Researcher: Which surface of the target does this minibinder cover? The target is the sensory transduction protein LytR from Eubacteriales, possibly a single domain of it.

Target sequence: MRKLAVQINNNYAFINPQNIILITRKDRKSVIYSVSKTYSVNESLGRLEQLLDNVSFFRCHKGYIVNVEMVAEFTPYGNKTYLVTLMNTNETALITIDKAKEFRQKYCLE

Starting binder: MKEIRVKLPNGTEVILERDGNIFYVEAKNAKGDRKDFSAEINPSDSIQEKKDKAEDLVLDIAEARGFDDEDADYLVALFELLL

This is the structural model for those sequences.
């Protein structure tokens, strides 16, 4: 699998996509949580979504991209939203009801 | 310069603005506390790249002000009118 090239300030980092757990926005940056390191990168969530393959990665919410293989559990959370529990991290994501239906259709044996 | 002003149900006043290559958002709560962010777009950005930057800008102000998903979705839709 090809590495994800991202810009951190004026430098570049090269990330193995299979190590990525989730991506979100924090403090005006896209934050990539990987198994051993966290990266704050210049690229938008939409650009990162485009660069990553859409088989392994899923834009589950306007503010979150998750590695599908790391998704453990959906738990009810507020109105029309589930909390997403992920493997190998205490960070969580959100998924909308419509995206949860799409997730089940695309990635689940049902 | 294009600008949209909206008042959210919680009383927060939001300004969405495009001035040439600059996207801008400002949120002022009922107490008068103001938070604002801007982002510069590249003239060569595609419409999708501009949408992505506008969405990030709204996500950033939503994080700073604690907007719920419904309000954030509404602001994104409004910002797209400025593209």

Modeller: It covers a strongly basic patch formed by the target's R25, K26, R28, R59 and K62, along with H61, S44 and G46. The binder faces it with two acidic helices and a strand. All structures and outcomes here are computed rather than measured, and each effect comes from comparing predicted interfaces.

Researcher: What does D52L do? The binder's D52, in its first helix, rests against the target's G46.

Modeller: It is predicted to diminish binding greatly, and the binder no longer has a reliable placement. G46 lies at the start of a target helix, where exposed backbone NH groups may prefer a small polar neighbour to leucine.

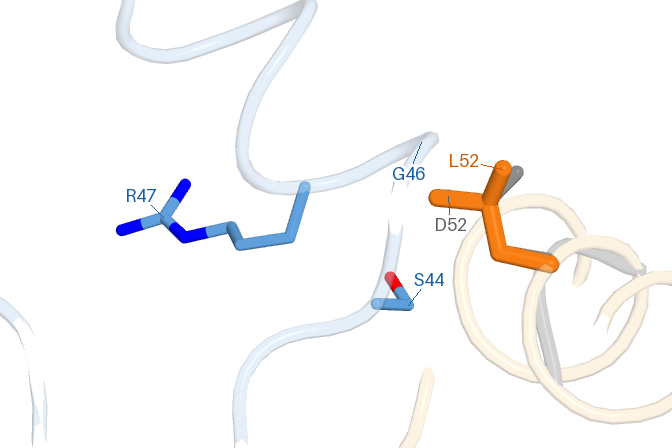
The binder's D52L is overlaid on the earlier pose near the target's S44, G46 and R47, with the old side chain gray, the new one orange and target residues blue. Here and below, any dashes link polar atoms that lie close in one sampled model; the text goes by what most predictions agree on, which may be fewer bonds.

Researcher: And D56L? One turn along, the binder's D56 touches the target's S44 and R25, forming a salt bridge with the arginine.

Modeller: This design scores below the start, and its position on the target is uncertain. Leucine cannot pair with R25, which probably leaves that charge poorly compensated.

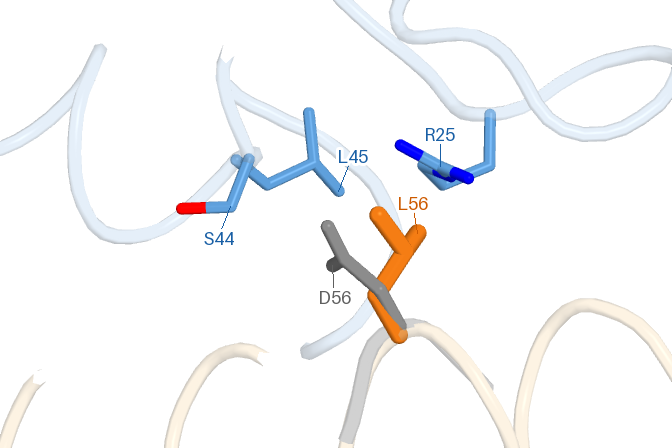
The binder's D56L is overlaid on the earlier pose beside the target's R25, S44 and L45.

Researcher: What about D60E? The binder's D60 forms salt bridges with the target's R25 and R28 and lies against R28.

Modeller: It is a much poorer predicted binder, with no dependable docking. Since the charge is unchanged, reach may be the issue: an extra methylene could carry the carboxylate past its partners.

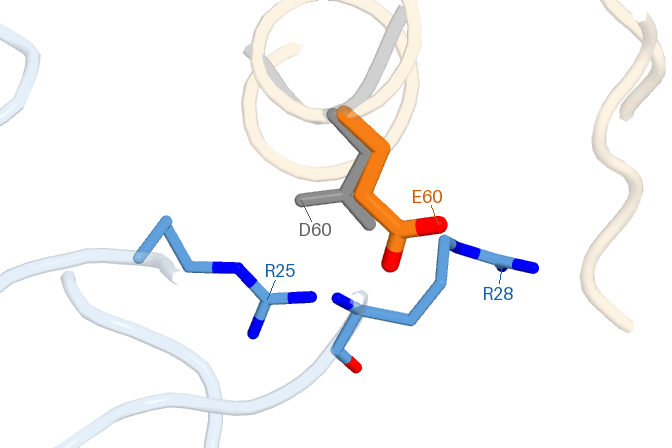
The binder's D60E is overlaid on the earlier pose with the target's R25 and R28.

Researcher: How does E55L+D60H+D69Y fare? The binder's E55 pairs with the target's R59, and D60 with R25 and R28. Its D69, in the second helix, hydrogen-bonds to and touches the target's H61 and pairs with K62.

Modeller: The design scores far below the start, and the prediction cannot settle on a complex. Removing so much negative charge opposite a basic surface is a likely cause, though no single change can be blamed.

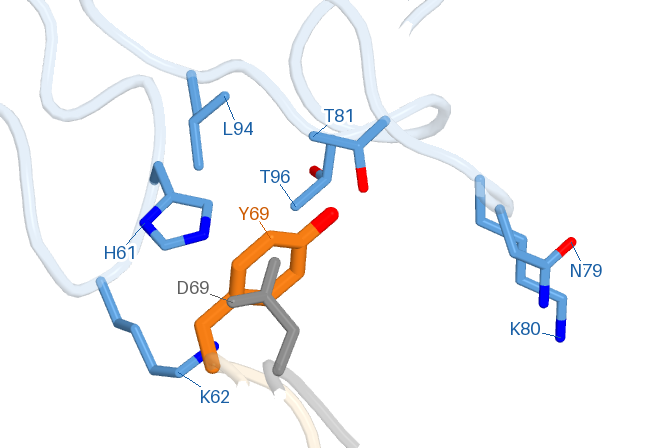
The binder's D69Y is overlaid on the earlier pose near the target's H61, K62, K80 and T81.

Researcher: And F37D+D52L+L59D? The binder's F37, on its strand, leans on the target's R28, D52 meets G46, and L59 nestles against the target's R25, K62 and G63.

Modeller: Together they are predicted to diminish binding sharply, leaving no trustworthy pose. D52L already does that alone, so the new aspartates cannot be judged, except that they do not rescue it.

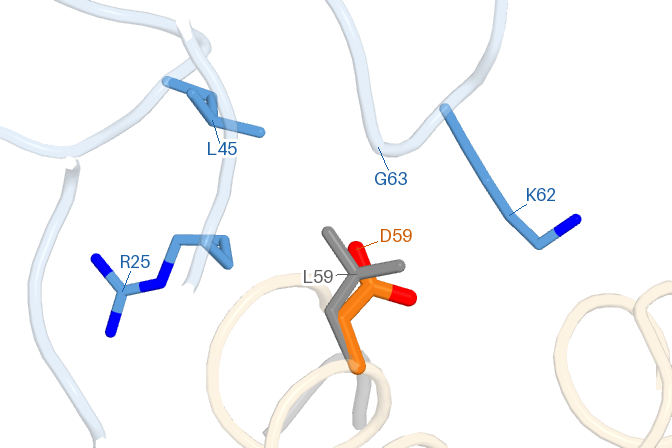
The binder's L59D is overlaid on the earlier pose among the target's R25, L45, K62 and G63.

Researcher: What happens with S38D? The binder's S38 hydrogen-bonds through its backbone to the target's R28.

Modeller: That is predicted to boost binding, so it is carried forward as the best design so far. D38 keeps the same backbone bond and adds no contact. Its charge may suit the basic surface from a distance.

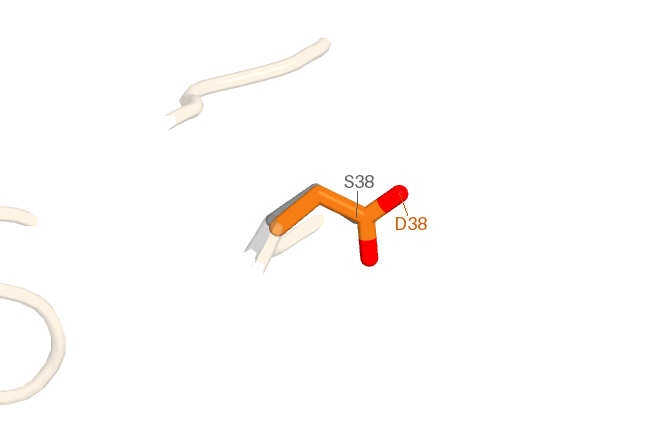
The binder's S38D is shown with no target residue close enough to be drawn.

Researcher: From there, what of F37Q+D38N+D69F? The binder's F37 and D38 both meet the target's R28, and D69 engages H61 and K62.

Modeller: This is a far poorer predicted binder than the best design so far, and it has no clear placement. It gives up an aromatic ring against arginine, negative charge and a polar partner for H61. Any of these might matter.

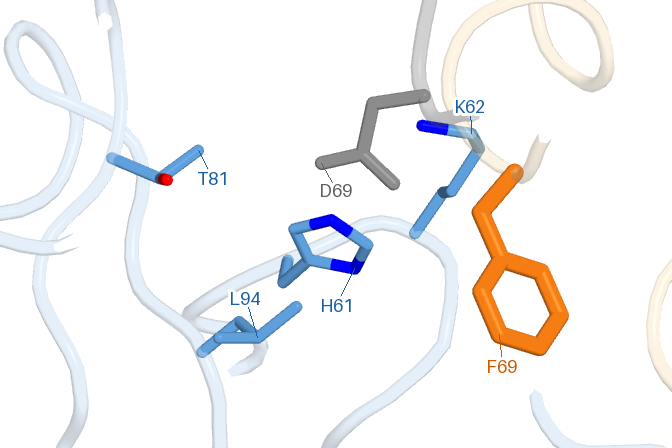
The binder's D69F is overlaid on the earlier pose near the target's H61, K62, T81 and L94.

Researcher: And A62Q? The binder's A62, in the first helix, has no lasting contact with the target.

Modeller: It scores above the best design so far and is kept. The glutamine makes no lasting contact either, so the contacts do not explain the gain.

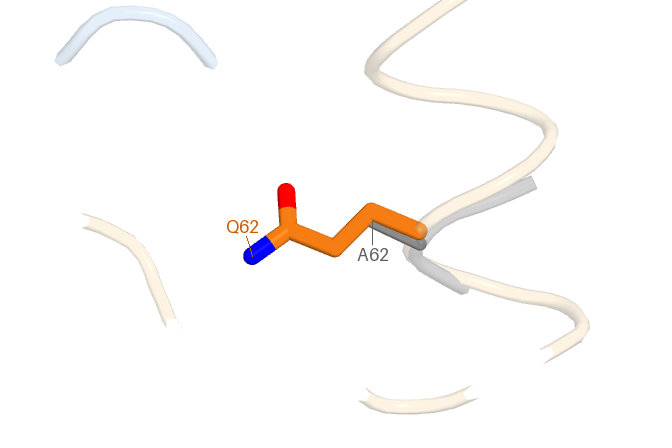
The binder's A62Q is shown without any target residue in drawing range.

Researcher: What about N42S+D52N+L59V? The binder's N42 sits in a loop clear of the target, D52 touches the target's G46, and L59 touches R25, K62 and G63.

Modeller: The combination is a better predicted binder, and all three changes go forward. N52 and V59 keep the same partners, while S42 stays clear. The binder's E70 gains a salt bridge with the target's K80, and D69 gains packing against H61. The binder's E63 loses its hydrogen bond to the backbone of the target's D27. The credit cannot be divided, but position 52 apparently can do without a charge in this setting.

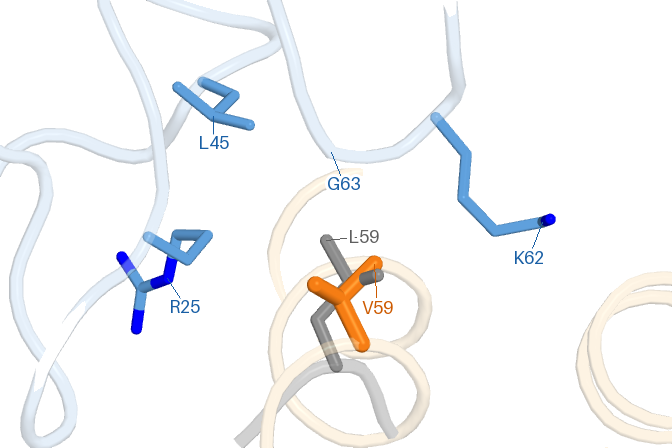
The binder's L59V is shown with the target's R25, L45, K62 and G63.

Researcher: And E63Q? The binder's E63 now only grazes the target's R25, K26 and D27.

Modeller: It is predicted to boost binding and joins the best design so far. Q63 lies against the target's R25 and hydrogen-bonds to its backbone. An amide can donate a hydrogen bond, unlike a carboxylate, and avoids repelling the target's D27, which may explain the gain. Meanwhile the backbone bond to the target's R28 shifts from the binder's D38 to D36, and D60 lets go of R28.

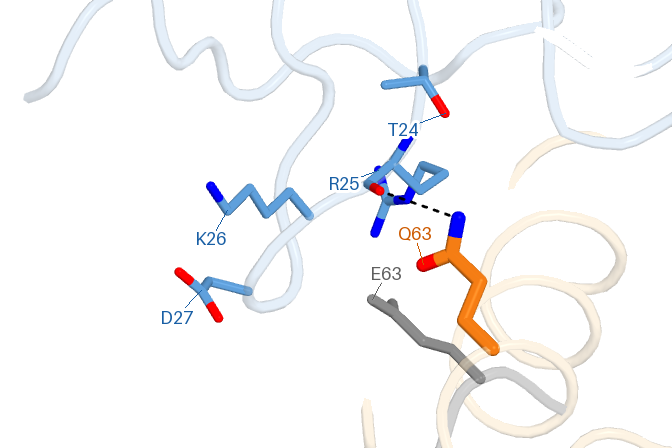
The binder's E63Q is shown beside the target's T24, R25, K26 and D27.

Researcher: What does N52S do? The binder's N52 rests on the target's G46.

Modeller: The design scores below the best design so far. Serine hydrogen-bonds to the target's S44 and the backbone of G46, but no longer packs against that glycine. Perhaps aspartate and asparagine have the right mix of size and polarity, with serine too short and leucine too greasy.

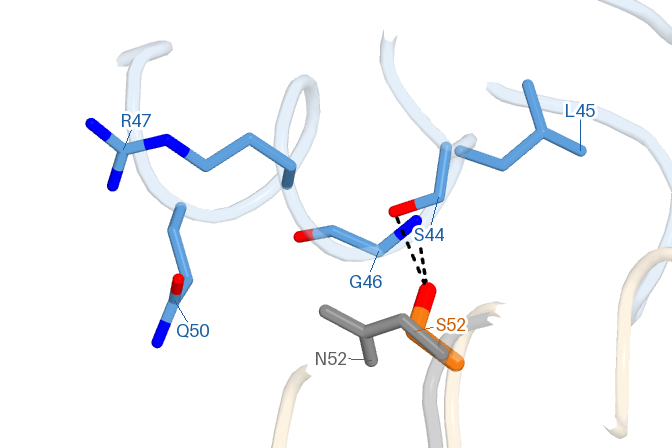
The binder's N52S is shown near the target's S44, L45, G46, R47 and Q50.

Researcher: And A72I? The binder's A72, in the second helix, just brushes the target's K62.

Modeller: That is predicted to diminish binding. Isoleucine does press against K62. The binder's D60 also regains its contact and salt bridge with the target's R28, and the backbone bond to R28 returns from D36 to D38. The added bulk may shift the binder unfavorably despite those contacts.

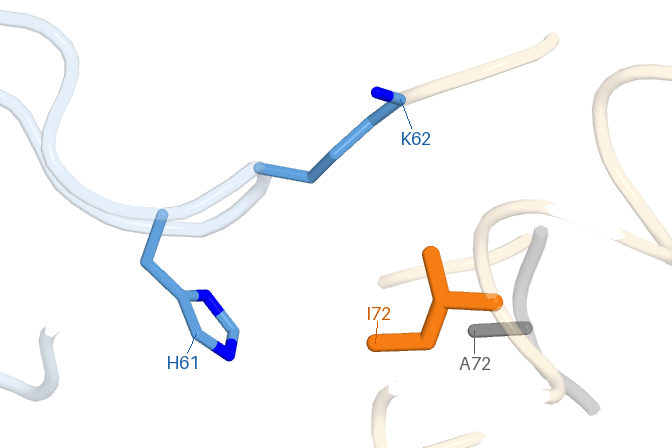
The binder's A72I is shown with the target's H61 and K62.

Researcher: What about N10S? The binder's N10 is in a loop with no regular hold on the target.

Modeller: It scores far below the best design so far. S10 makes no contact either, yet the binder loses the contact of F37 with the target's R28, the hydrogen bond from E49 to the target's S44, and the packing of D69 against H61. Only D60 gains, touching R28. Asparagine often stabilizes turns, so the effect may travel through the binder's fold.

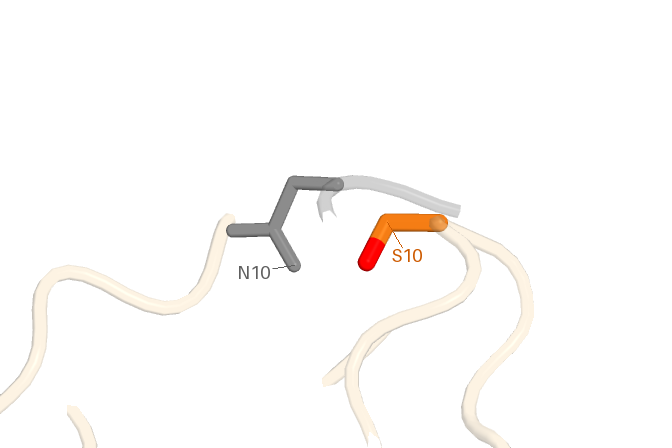
The binder's N10S is shown with the old binder overlaid on the new pose and no target residue close enough to be drawn.

Researcher: And L82I? The binder's L82, near the end of the second helix, does not engage the target.

Modeller: Predicted binding is essentially unchanged, so leucine stays. Isoleucine is similar in size and character and also stays off the interface.

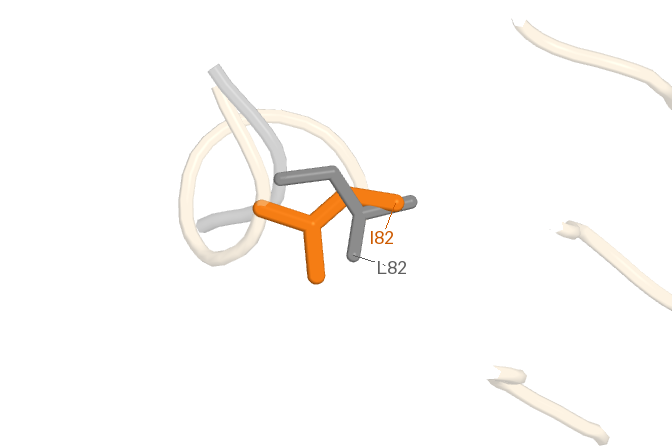
The binder's L82I is shown with no target residue in drawing range.

Researcher: How does F23L+I41L+A72I do? The binder's F23, in a strand, and I41, in a loop, have no consistent target contacts, while A72 skims the target's K62.

Modeller: It is a poorer predicted binder than the best design so far. Neither leucine engages the target, while the binder's I72 and V76 both come to lie against K62. A72I is unfavorable alone, so it may account for this result too.

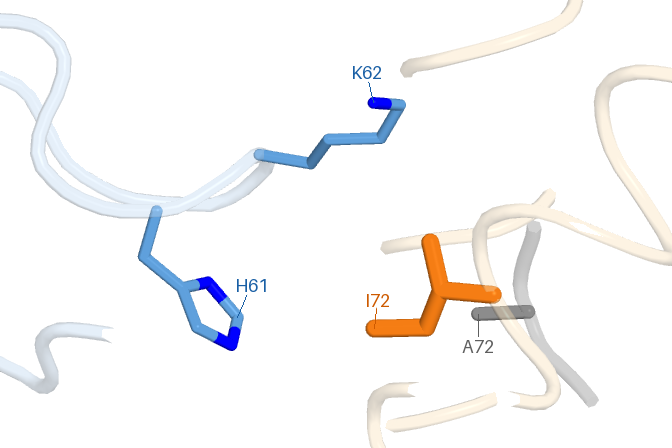
The binder's A72I is shown in this combination beside the target's H61 and K62.

Researcher: What of D69Q? The binder's D69 lies against the target's H61 and hydrogen-bonds to it.

Modeller: The change is predicted to diminish binding. Glutamine keeps both interactions and also reaches the target's T96, and the binder's V76 meets K62. However, the binder's D56 loses a hydrogen bond to the backbone of the target's L45. A short, charged side chain may seat the binder better, which would also fit the combinations containing tyrosine or phenylalanine here.

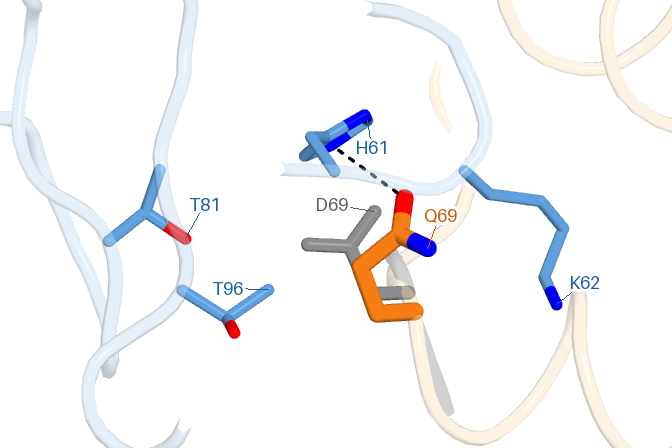
The binder's D69Q is shown with the target's H61, K62, T81 and T96.

Researcher: And F67L? The binder's F67 lies in the loop between the helices, without a stable target contact.

Modeller: It scores about level with the best design so far and is not kept. Leucine makes no stable contact either, and the aromatic ring seems dispensable.

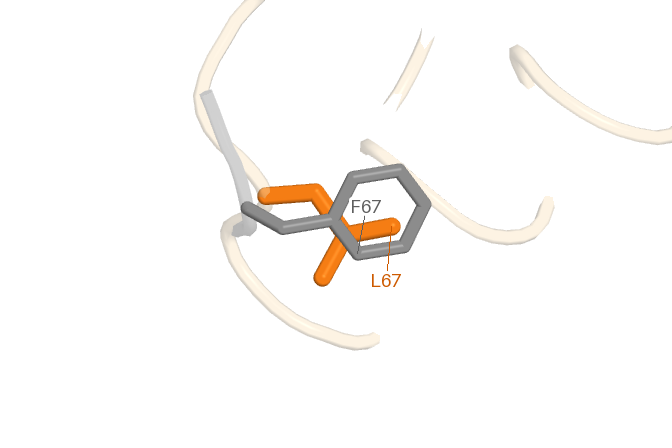
The binder's F67L is shown with no target residue near enough to be drawn.

Researcher: Which design comes out best overall?

Modeller: The one carrying S38D+N42S+D52N+L59V+A62Q+E63Q. It is a far better predicted binder than the start, and its interface is modelled with confidence.

Final binder: MKEIRVKLPNGTEVILERDGNIFYVEAKNAKGDRKDFDAEISPSDSIQEKKNKAEDLVVDIQQARGFDDEDADYLVALFELLL

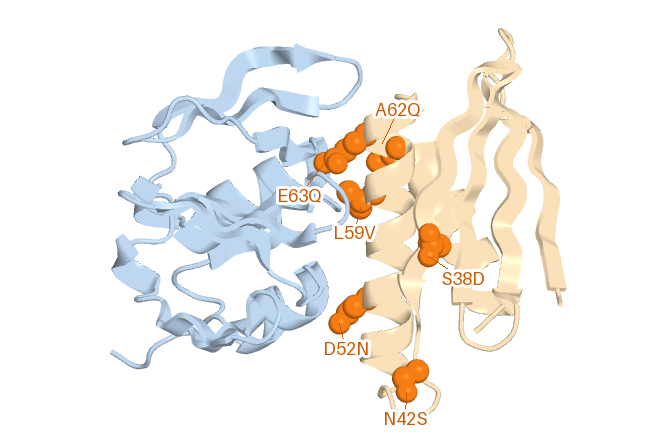
The whole final complex shows the target in pale blue and the binder in pale orange, with side chains that differ from the start as orange spheres.

Researcher: So what does this target want from a binder?

Modeller: The predictions favor acidic side chains placed precisely against its basic patch. The binder's D56 and D60 pair with the target's R25, E55 with R59, E70 with K80 and D73 with K62, while D69 hydrogen-bonds to H61. Single changes support aspartate at 56, 60 and 69; the other pairings rest mainly on the modelled structure.

Acid is not favored everywhere. Binder position 63 prefers glutamine beside the backbone of the target's R25, and position 52 accommodates asparagine or aspartate against G46. The binder's V59 supplies a compact hydrophobic contact with the target's R25, K62 and G63, and F37 lies against R28. Binder residues D38, Q62 and N10 are also favored, apparently indirectly.

The predictions argue against leucine at binder positions 52 and 56, serine at 52 or 10, a longer acid at 60, glutamine at 69 and isoleucine at 72. Against this target, added contacts alone do not make a better predicted binder.